Designing a minibinder against an actinomycete acyl carrier protein

The binder covered a largely helical face of an acyl carrier protein from Actinomycetes, where leucine and isoleucine side chains lay among serines and charged residues. The starting minibinder had 93 residues and met this face mainly through its first helix, with some help from its second.

Target sequence: MSTTETVASTIKAHILAEFLPGTPSEELDNSYDLIDNGVVDSLGLLRLISWVEQRFHVPLDEVELSPDDFRSIDAIGHFVEASTRS

Starting binder sequence: SNSNESERVLKIAIGIAIEVLAELIFKATDRGDPIEKIENYAAQAKGLIDMLKGDPIPEEIIKKLEDGVKKYSDKPKVAEILKELIRLAKANN

Predicted structure:
């Protein structure tokens, strides 16, 4: 198992399971804007941010968050890696 | 681990979600999307502001909405929607 693949692949698996059940993973590009395309609505965003905090132990009260951090699988992965490696 | 930590995380998430909805309103306005779409985003934002009643809405969110009122002064329906969100957010503060 590649170490760099586990963060993005973990996030992708969660997104597919919770927001896009039945969608094959190859049909979801990691750069796809989940918010603009309606995959993640406002309640979904609350759940996604909370899940990211719990799953990866992101110190949300200590990091700078922006809406862009949660727009795509890749954006979330980069945010998690930046937030947990400092 | 405790209920206070979970509540703090939820409040942070709600704040970000309000900010995202403001940006969606701006993008929909710039694209010329139907007003019903902008009204839907605004309704979601109002619900999130209400979930934070008793807690202040971050000032940078209020400033973002105020900047939107100025930017969309030529679109009265959008400007009024944003003014309503500002009024509700300031009532929390």
């Amino acid at each position: 198992m590649s170490t760099t693949e586990t963060v993005a692949s973990t996030i992708k698996a969660h997104i597919l399971a919770e927001f896009l059940p039945g969608t094959p993973s190859e049909e979801l590009d990691n750069s796809y804007d989940l918010i603009d395309n309606g995959v993640v609505d406002s309640l979904g965003l609350l759940r996604l941010i909370s899940w990211v905090e719990q799953r990866f132990h992101v110190p949300l009260d200590e990091v700078e968050l922006s809406p862009d951090d949660f727009r795509s699988i890749d954006a979330i992965g980069h945010f998690v890696e930046a937030s947990t490696r400092s | 681990s405790n209920s206070n930590e979970s509540e703090r995380v939820l409040k942070i998430a709600i704040g970000i979600a309000i900010e995202v909805l403001a940006e969606l309103i701006f993008k929909a306005t710039d694209r010329g999307d139907p007003i019903e779409k902008i009204e839907n985003y605004a309704a979601q934002a109002k619900g999130l502001i209400d979930m934070l009643k008793g807690d202040p809405i971050p000032e940078e969110i209020i400033k973002k909405l105020e900047d939107g009122v100025k930017k969309y002064s030529d679109k009265p329906k959008v400007a009024e929607i944003l003014k309503e969100l500002i009024r509700l957010a300031k009532a929390n503060n």

All structures and outcomes described here were predicted by a structural model and, though plausible, have not been verified by experiment. Each trial placed substitutions in the binder and was compared with the incumbent, the best design up to that point.

Trial 1 changed I to V at position 16 and E to S at position 23, both in helix 1. I16 had rested against target I49 and L65, and E23 against target P67, near the like-charged D68. The pair was expected to reduce affinity. The model could not place the variant reliably; shorter side chains may have weakened the packing at either site.

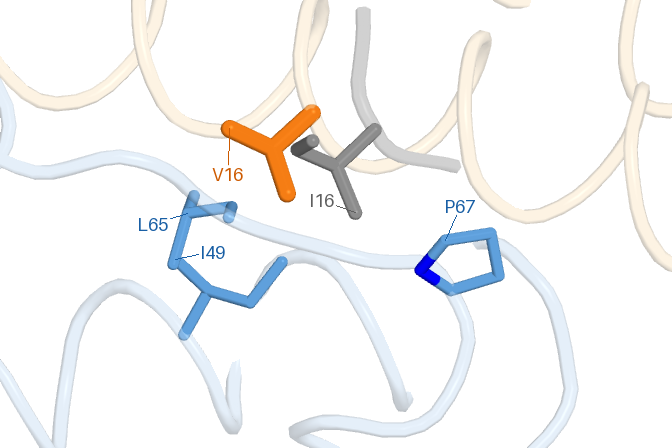
I to V at binder position 16 near target I49, L65 and P67, with the old side chain gray, the new one orange and target residues blue. In every panel, a dashed line is a polar contact in that particular model; the description keeps to bonds found in a majority of the models.

Trial 2 changed Q to V at position 44, in helix 2, where the glutamine touched target S42 and hydrogen-bonded to it. This was computed to be unfavorable. No dependable pose emerged, plausibly because a valine side chain cannot form that bond.

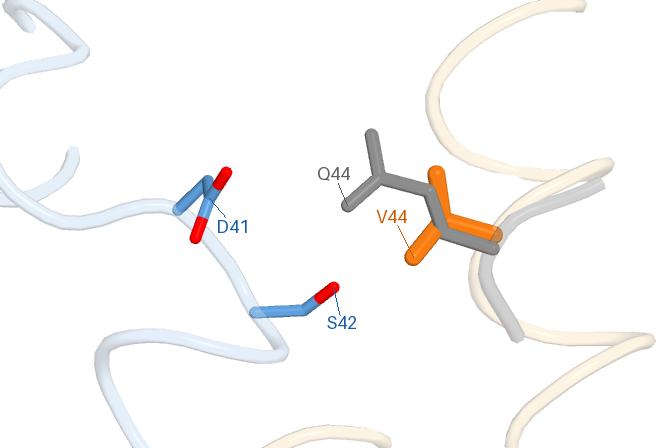
Q to V at binder position 44, with target D41 and S42.

Trial 3 combined A to L at position 13 with E to A at position 19. In helix 1, A13 had nestled against target L46 and I49, while E19 lay on target P67. The variant was far inferior by the score, and its placement was uncertain. Leucine may have crowded a space suited to alanine, though trimming E19 could also have contributed.

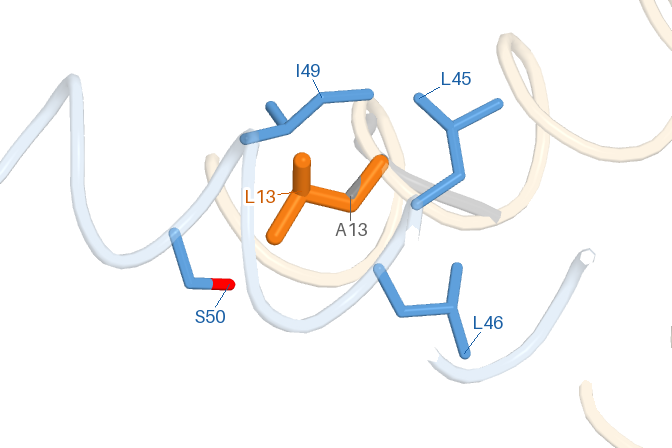
A to L at binder position 13, overlaid on the earlier design's pose, with target L45, L46, I49 and S50.

Trial 4 changed S to G at position 73, a loop residue with no lasting target contact. Predicted affinity was essentially unchanged. The glycine also stayed clear of the target, and the starting design remained the incumbent.

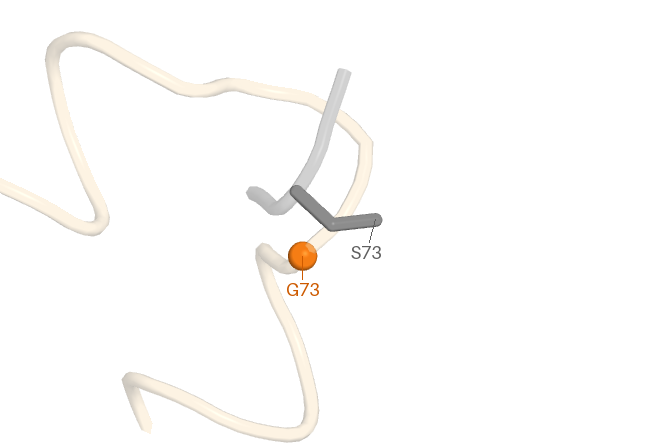
S to G at binder position 73, with no target residue close enough to draw.

In trial 5, V to R at position 9 replaced a helix 1 residue that leaned on target E53. The substitution was computed to be about neutral and was not kept. Arginine touched target E53 and L60 and formed a salt bridge with E53, whose benefit may have been offset by the cost of ordering a long, solvated side chain.

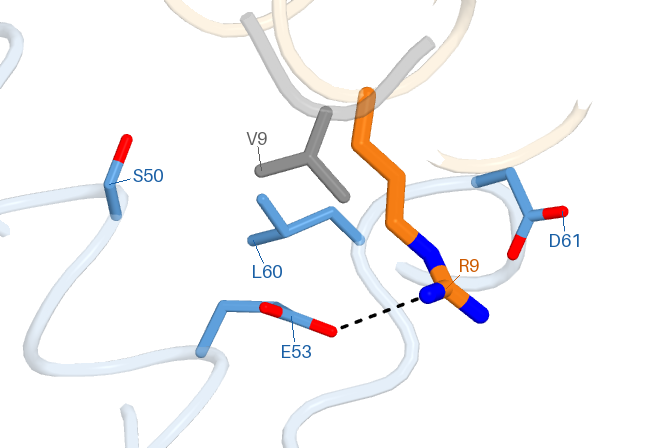
V to R at binder position 9, with target S50, E53, L60 and D61.

Trial 6 made E to P at position 5, in helix 1, and L to Y at position 65, in helix 3. Neither original residue was in steady contact with the target. Together the substitutions were expected to enhance affinity, and both entered the incumbent. The new residues also lay off the interface, so direct contacts did not explain the gain.

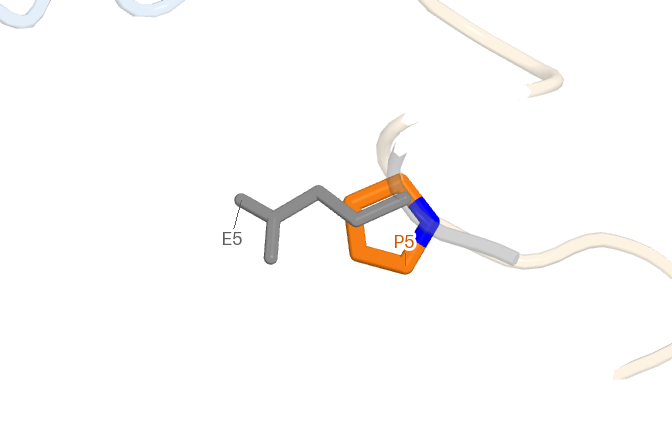
E to P at binder position 5, with no target residue within drawing range.

Trial 7 changed E to D at position 19 and E to R at position 23. Both glutamates touched target P67, and in this incumbent E23 formed a salt bridge with target R71 while still lying near D68. The pair was expected to hurt considerably. The model found no trustworthy pose. Reversing the charge at 23 may have turned attraction to target R71 into repulsion, and aspartate may have been too short to reach P67.

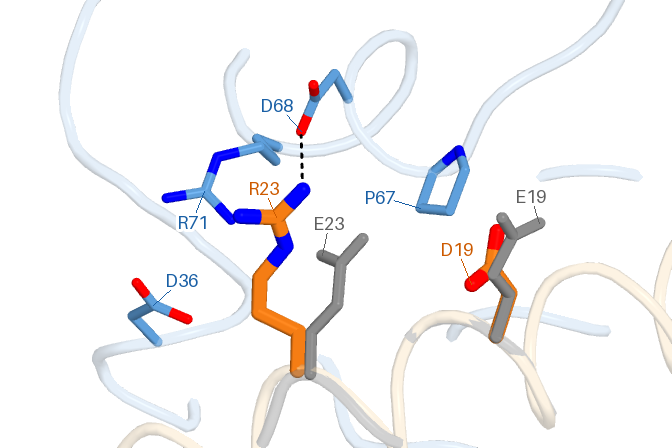
E to R at binder position 23 and E to D at 19, with target D36, P67, D68 and R71.

Trial 8 paired V to I at position 9 with I to V at position 16. V9 now touched target E53 and L60, and I16 touched target I49, L65 and S66. The result was inferior by the score. I9 kept the same partners, whereas V16 no longer reached S66, which suggested, without isolating it, that the smaller residue underfilled its site.

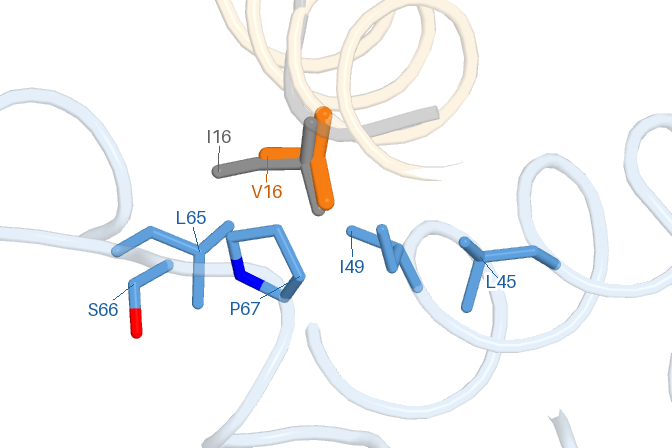
I to V at binder position 16, with target L45, I49, L65, S66 and P67.

Trial 9 introduced V to N at position 9, beside target E53 and L60, and Q to T at position 44, the hydrogen-bonding partner of target S42. These were computed to be strongly unfavorable. N9 kept its neighbors and gained a hydrogen bond to E53, but T44 lay against target L43 without bonding to S42, and binder A13 lost touch with target L46. Threonine was perhaps too short, although the asparagine may have shared the blame.

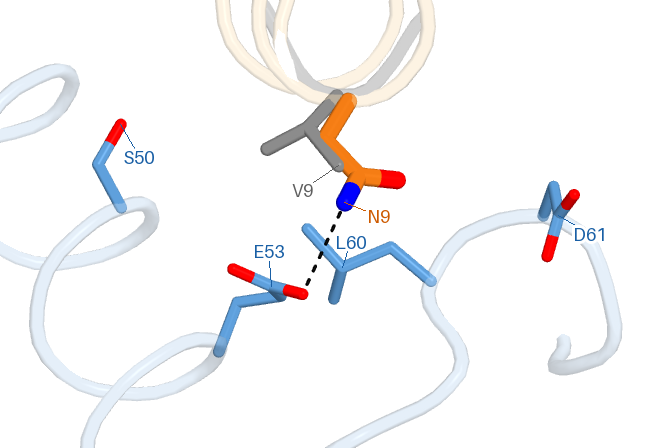
V to N at binder position 9, with target S50, E53, L60 and D61.

Trial 10 changed Q to E at position 44, again replacing the amide that bonded to target S42. This was expected to help, and E44 was carried forward. The hydrogen bond persisted. Glutamate has the same reach as glutamine, and its charged carboxylate was probably a stronger acceptor for the serine hydroxyl.

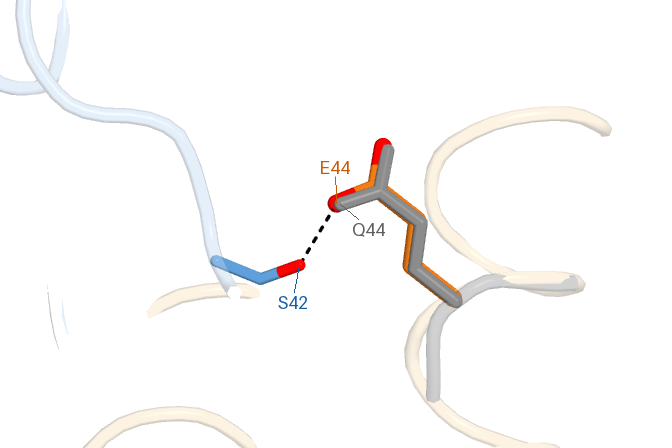
Q to E at binder position 44, with target S42.

Trial 11 combined I to K at position 16, which sat against target I49, L65 and S66, with E to Q at position 44, opposite target S42. A large reduction in affinity was expected. The binder shifted, with K16 bonding to the backbone of target V63 and Q44 to both the side chain and backbone of S42. Binder K27 gained a salt bridge to target D68 and binder L48 met S42, but binder V9, A13 and E19 parted from target L60, L46 and P67, respectively. A charge in the nonpolar patch likely disturbed the fit, on top of the reversal at 44.

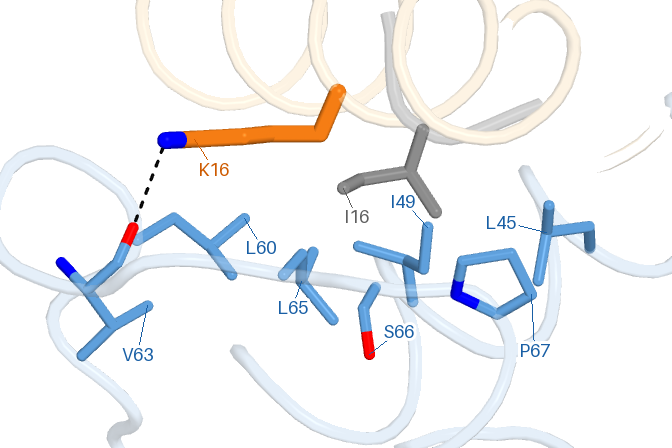
I to K at binder position 16, with target residues including I49, V63, L65 and S66.

Trial 12 revisited S to G at position 73, still in a loop away from the target. The variant was about level with the incumbent by the score and was not retained. Glycine again made no stable contact.

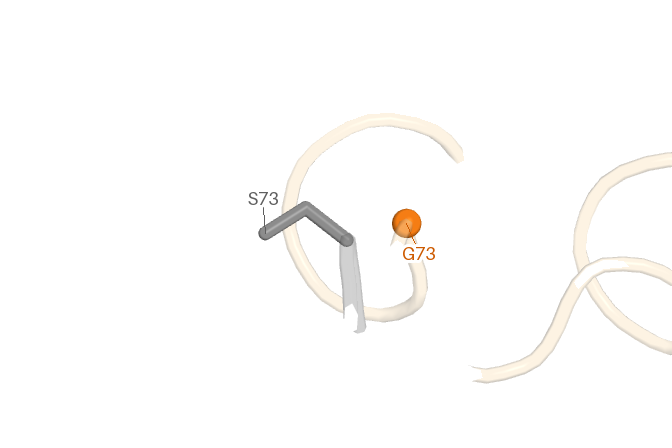
S to G at binder position 73, with no target residue near enough to show.

Trial 13 changed I to N at position 12 and K to Q at position 27, both in helix 1. I12 lay against target L60 and D61, while K27 here touched and formed a salt bridge with target D36, near the like-charged target R71. The combination was computed to be highly unfavorable. N12 only grazed its former partners, and Q27 merely brushed target R71. Binder I16 and L21 also lost target S66 and S42, respectively. Weaker nonpolar packing and the missing salt bridge were both plausible causes.

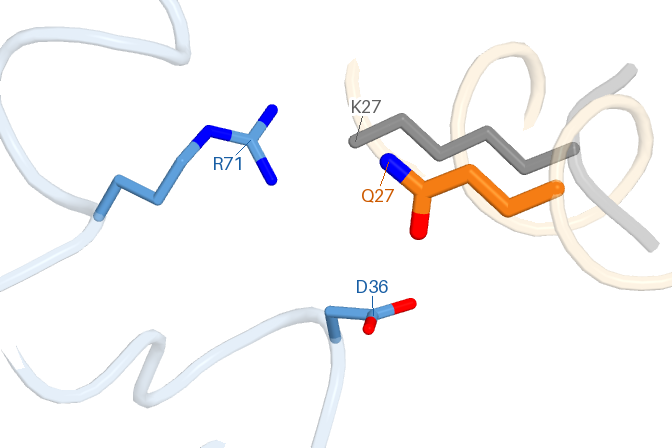
K to Q at binder position 27, with target D36 and R71.

Trial 14 made E to Y at position 19, over target P67, and V to E at position 20, where the helix 1 valine sat among target I35, L45 and P67. The pair was expected to hurt substantially. Y19 still touched P67. E20 kept I35 but left L45 and P67, forming a salt bridge with target R71 close to the like-charged D68. Binder I16 lost target S66, and binder E23 moved away from P67 and D68. The new bridge probably could not repay the lost hydrophobic packing, though the tyrosine's share was unresolved.

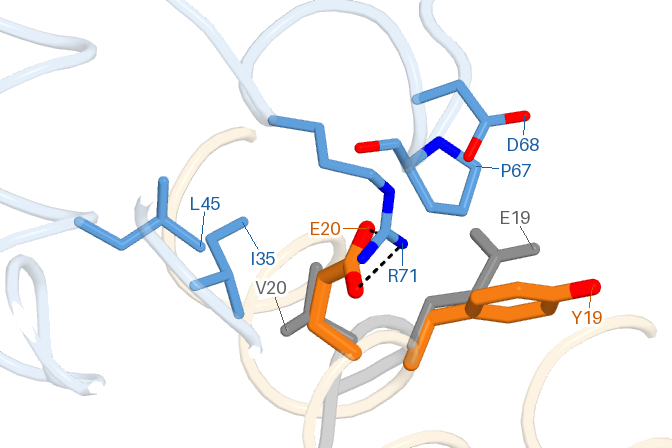
V to E at binder position 20 and E to Y at 19, with target I35, L45, P67, D68 and R71.

Trial 15 changed G to N at position 15, in helix 1, and K to R at position 71, in helix 3. Neither site had a persistent target contact. The variant was superior by the score and became the incumbent. Neither new side chain engaged the target, leaving the gain unexplained by contacts; replacing a flexible glycine may have steadied helix 1.

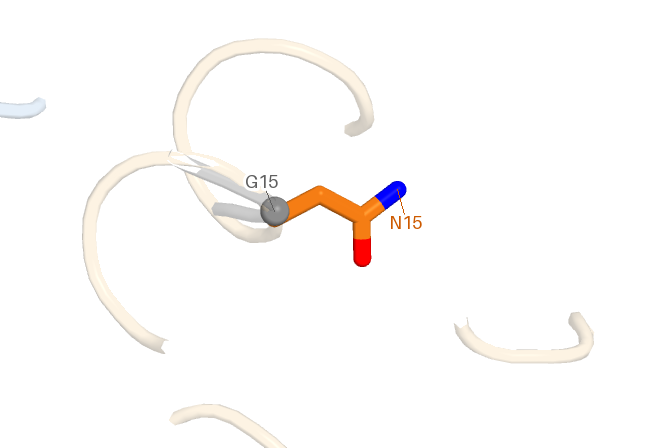
G to N at binder position 15, with no target residue close enough to appear.

Trial 16 combined K to A at position 27 with E to Q at position 44. In this incumbent K27 merely lay near the like-charged target R71, and E44 touched and hydrogen-bonded to target S42. Affinity was expected to fall sharply. A27 made no steady contact, while Q44 kept its hold on S42 and added a bond to its backbone. The contacts offered little explanation, although the result agreed with the earlier preference for glutamate, and the lysine may have mattered too.

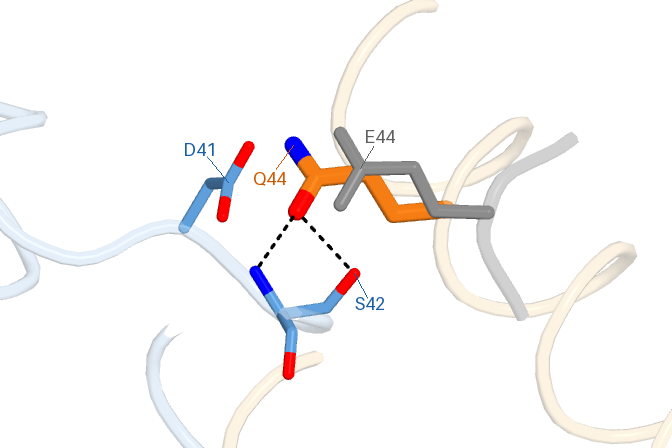
E to Q at binder position 44, with target D41 and S42.

The best design overall was therefore that of trial 15, which was far superior to the start by the score and had a confidently modelled interface. It carried E to P at position 5, G to N at 15, Q to E at 44, L to Y at 65 and K to R at 71.

Final binder sequence: SNSNPSERVLKIAINIAIEVLAELIFKATDRGDPIEKIENYAAEAKGLIDMLKGDPIPEEIIKKYEDGVKRYSDKPKVAEILKELIRLAKANN

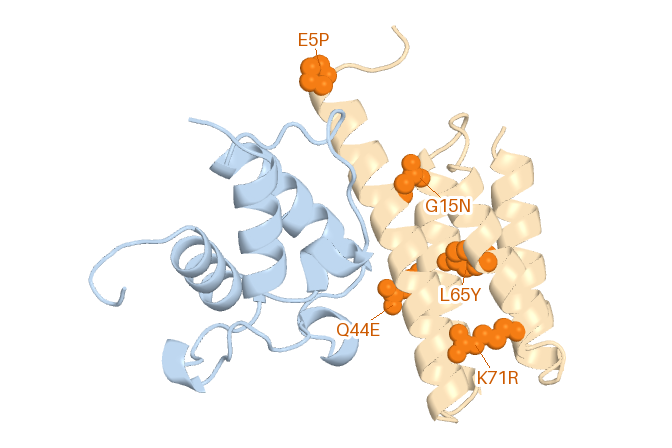
The final complex, with the target pale blue, the binder pale orange and side chains that differ from the start as orange spheres.

The predictions favored a nonpolar stripe along binder helix 1: I12 against target L60, a small A13 against L46 and I49, I16 against I49 and L65, and V20 among I35, L45 and P67. Binder I14 and L48 added packing on target L46, and binder L24 on target I35. Around this core, binder R8, E23 and R31 formed salt bridges with target D61, R71 and D36, respectively, and binder E19 lay on target P67. The clearest single preference was at binder position 44, for a carboxylate long enough to hydrogen-bond to target S42. Position 9 tolerated valine or arginine.

The predictions disfavored short, branched residues at binder position 44. Less certainly, because these substitutions came in pairs, they argued against polar or charged residues at 12, 16 and 20, a smaller residue at 16, bulk at 13, loss of the glutamates at 19 and 23, and removal of the lysine at 27. On this surface they favored preserving close hydrophobic packing over trading it for new hydrogen bonds or salt bridges.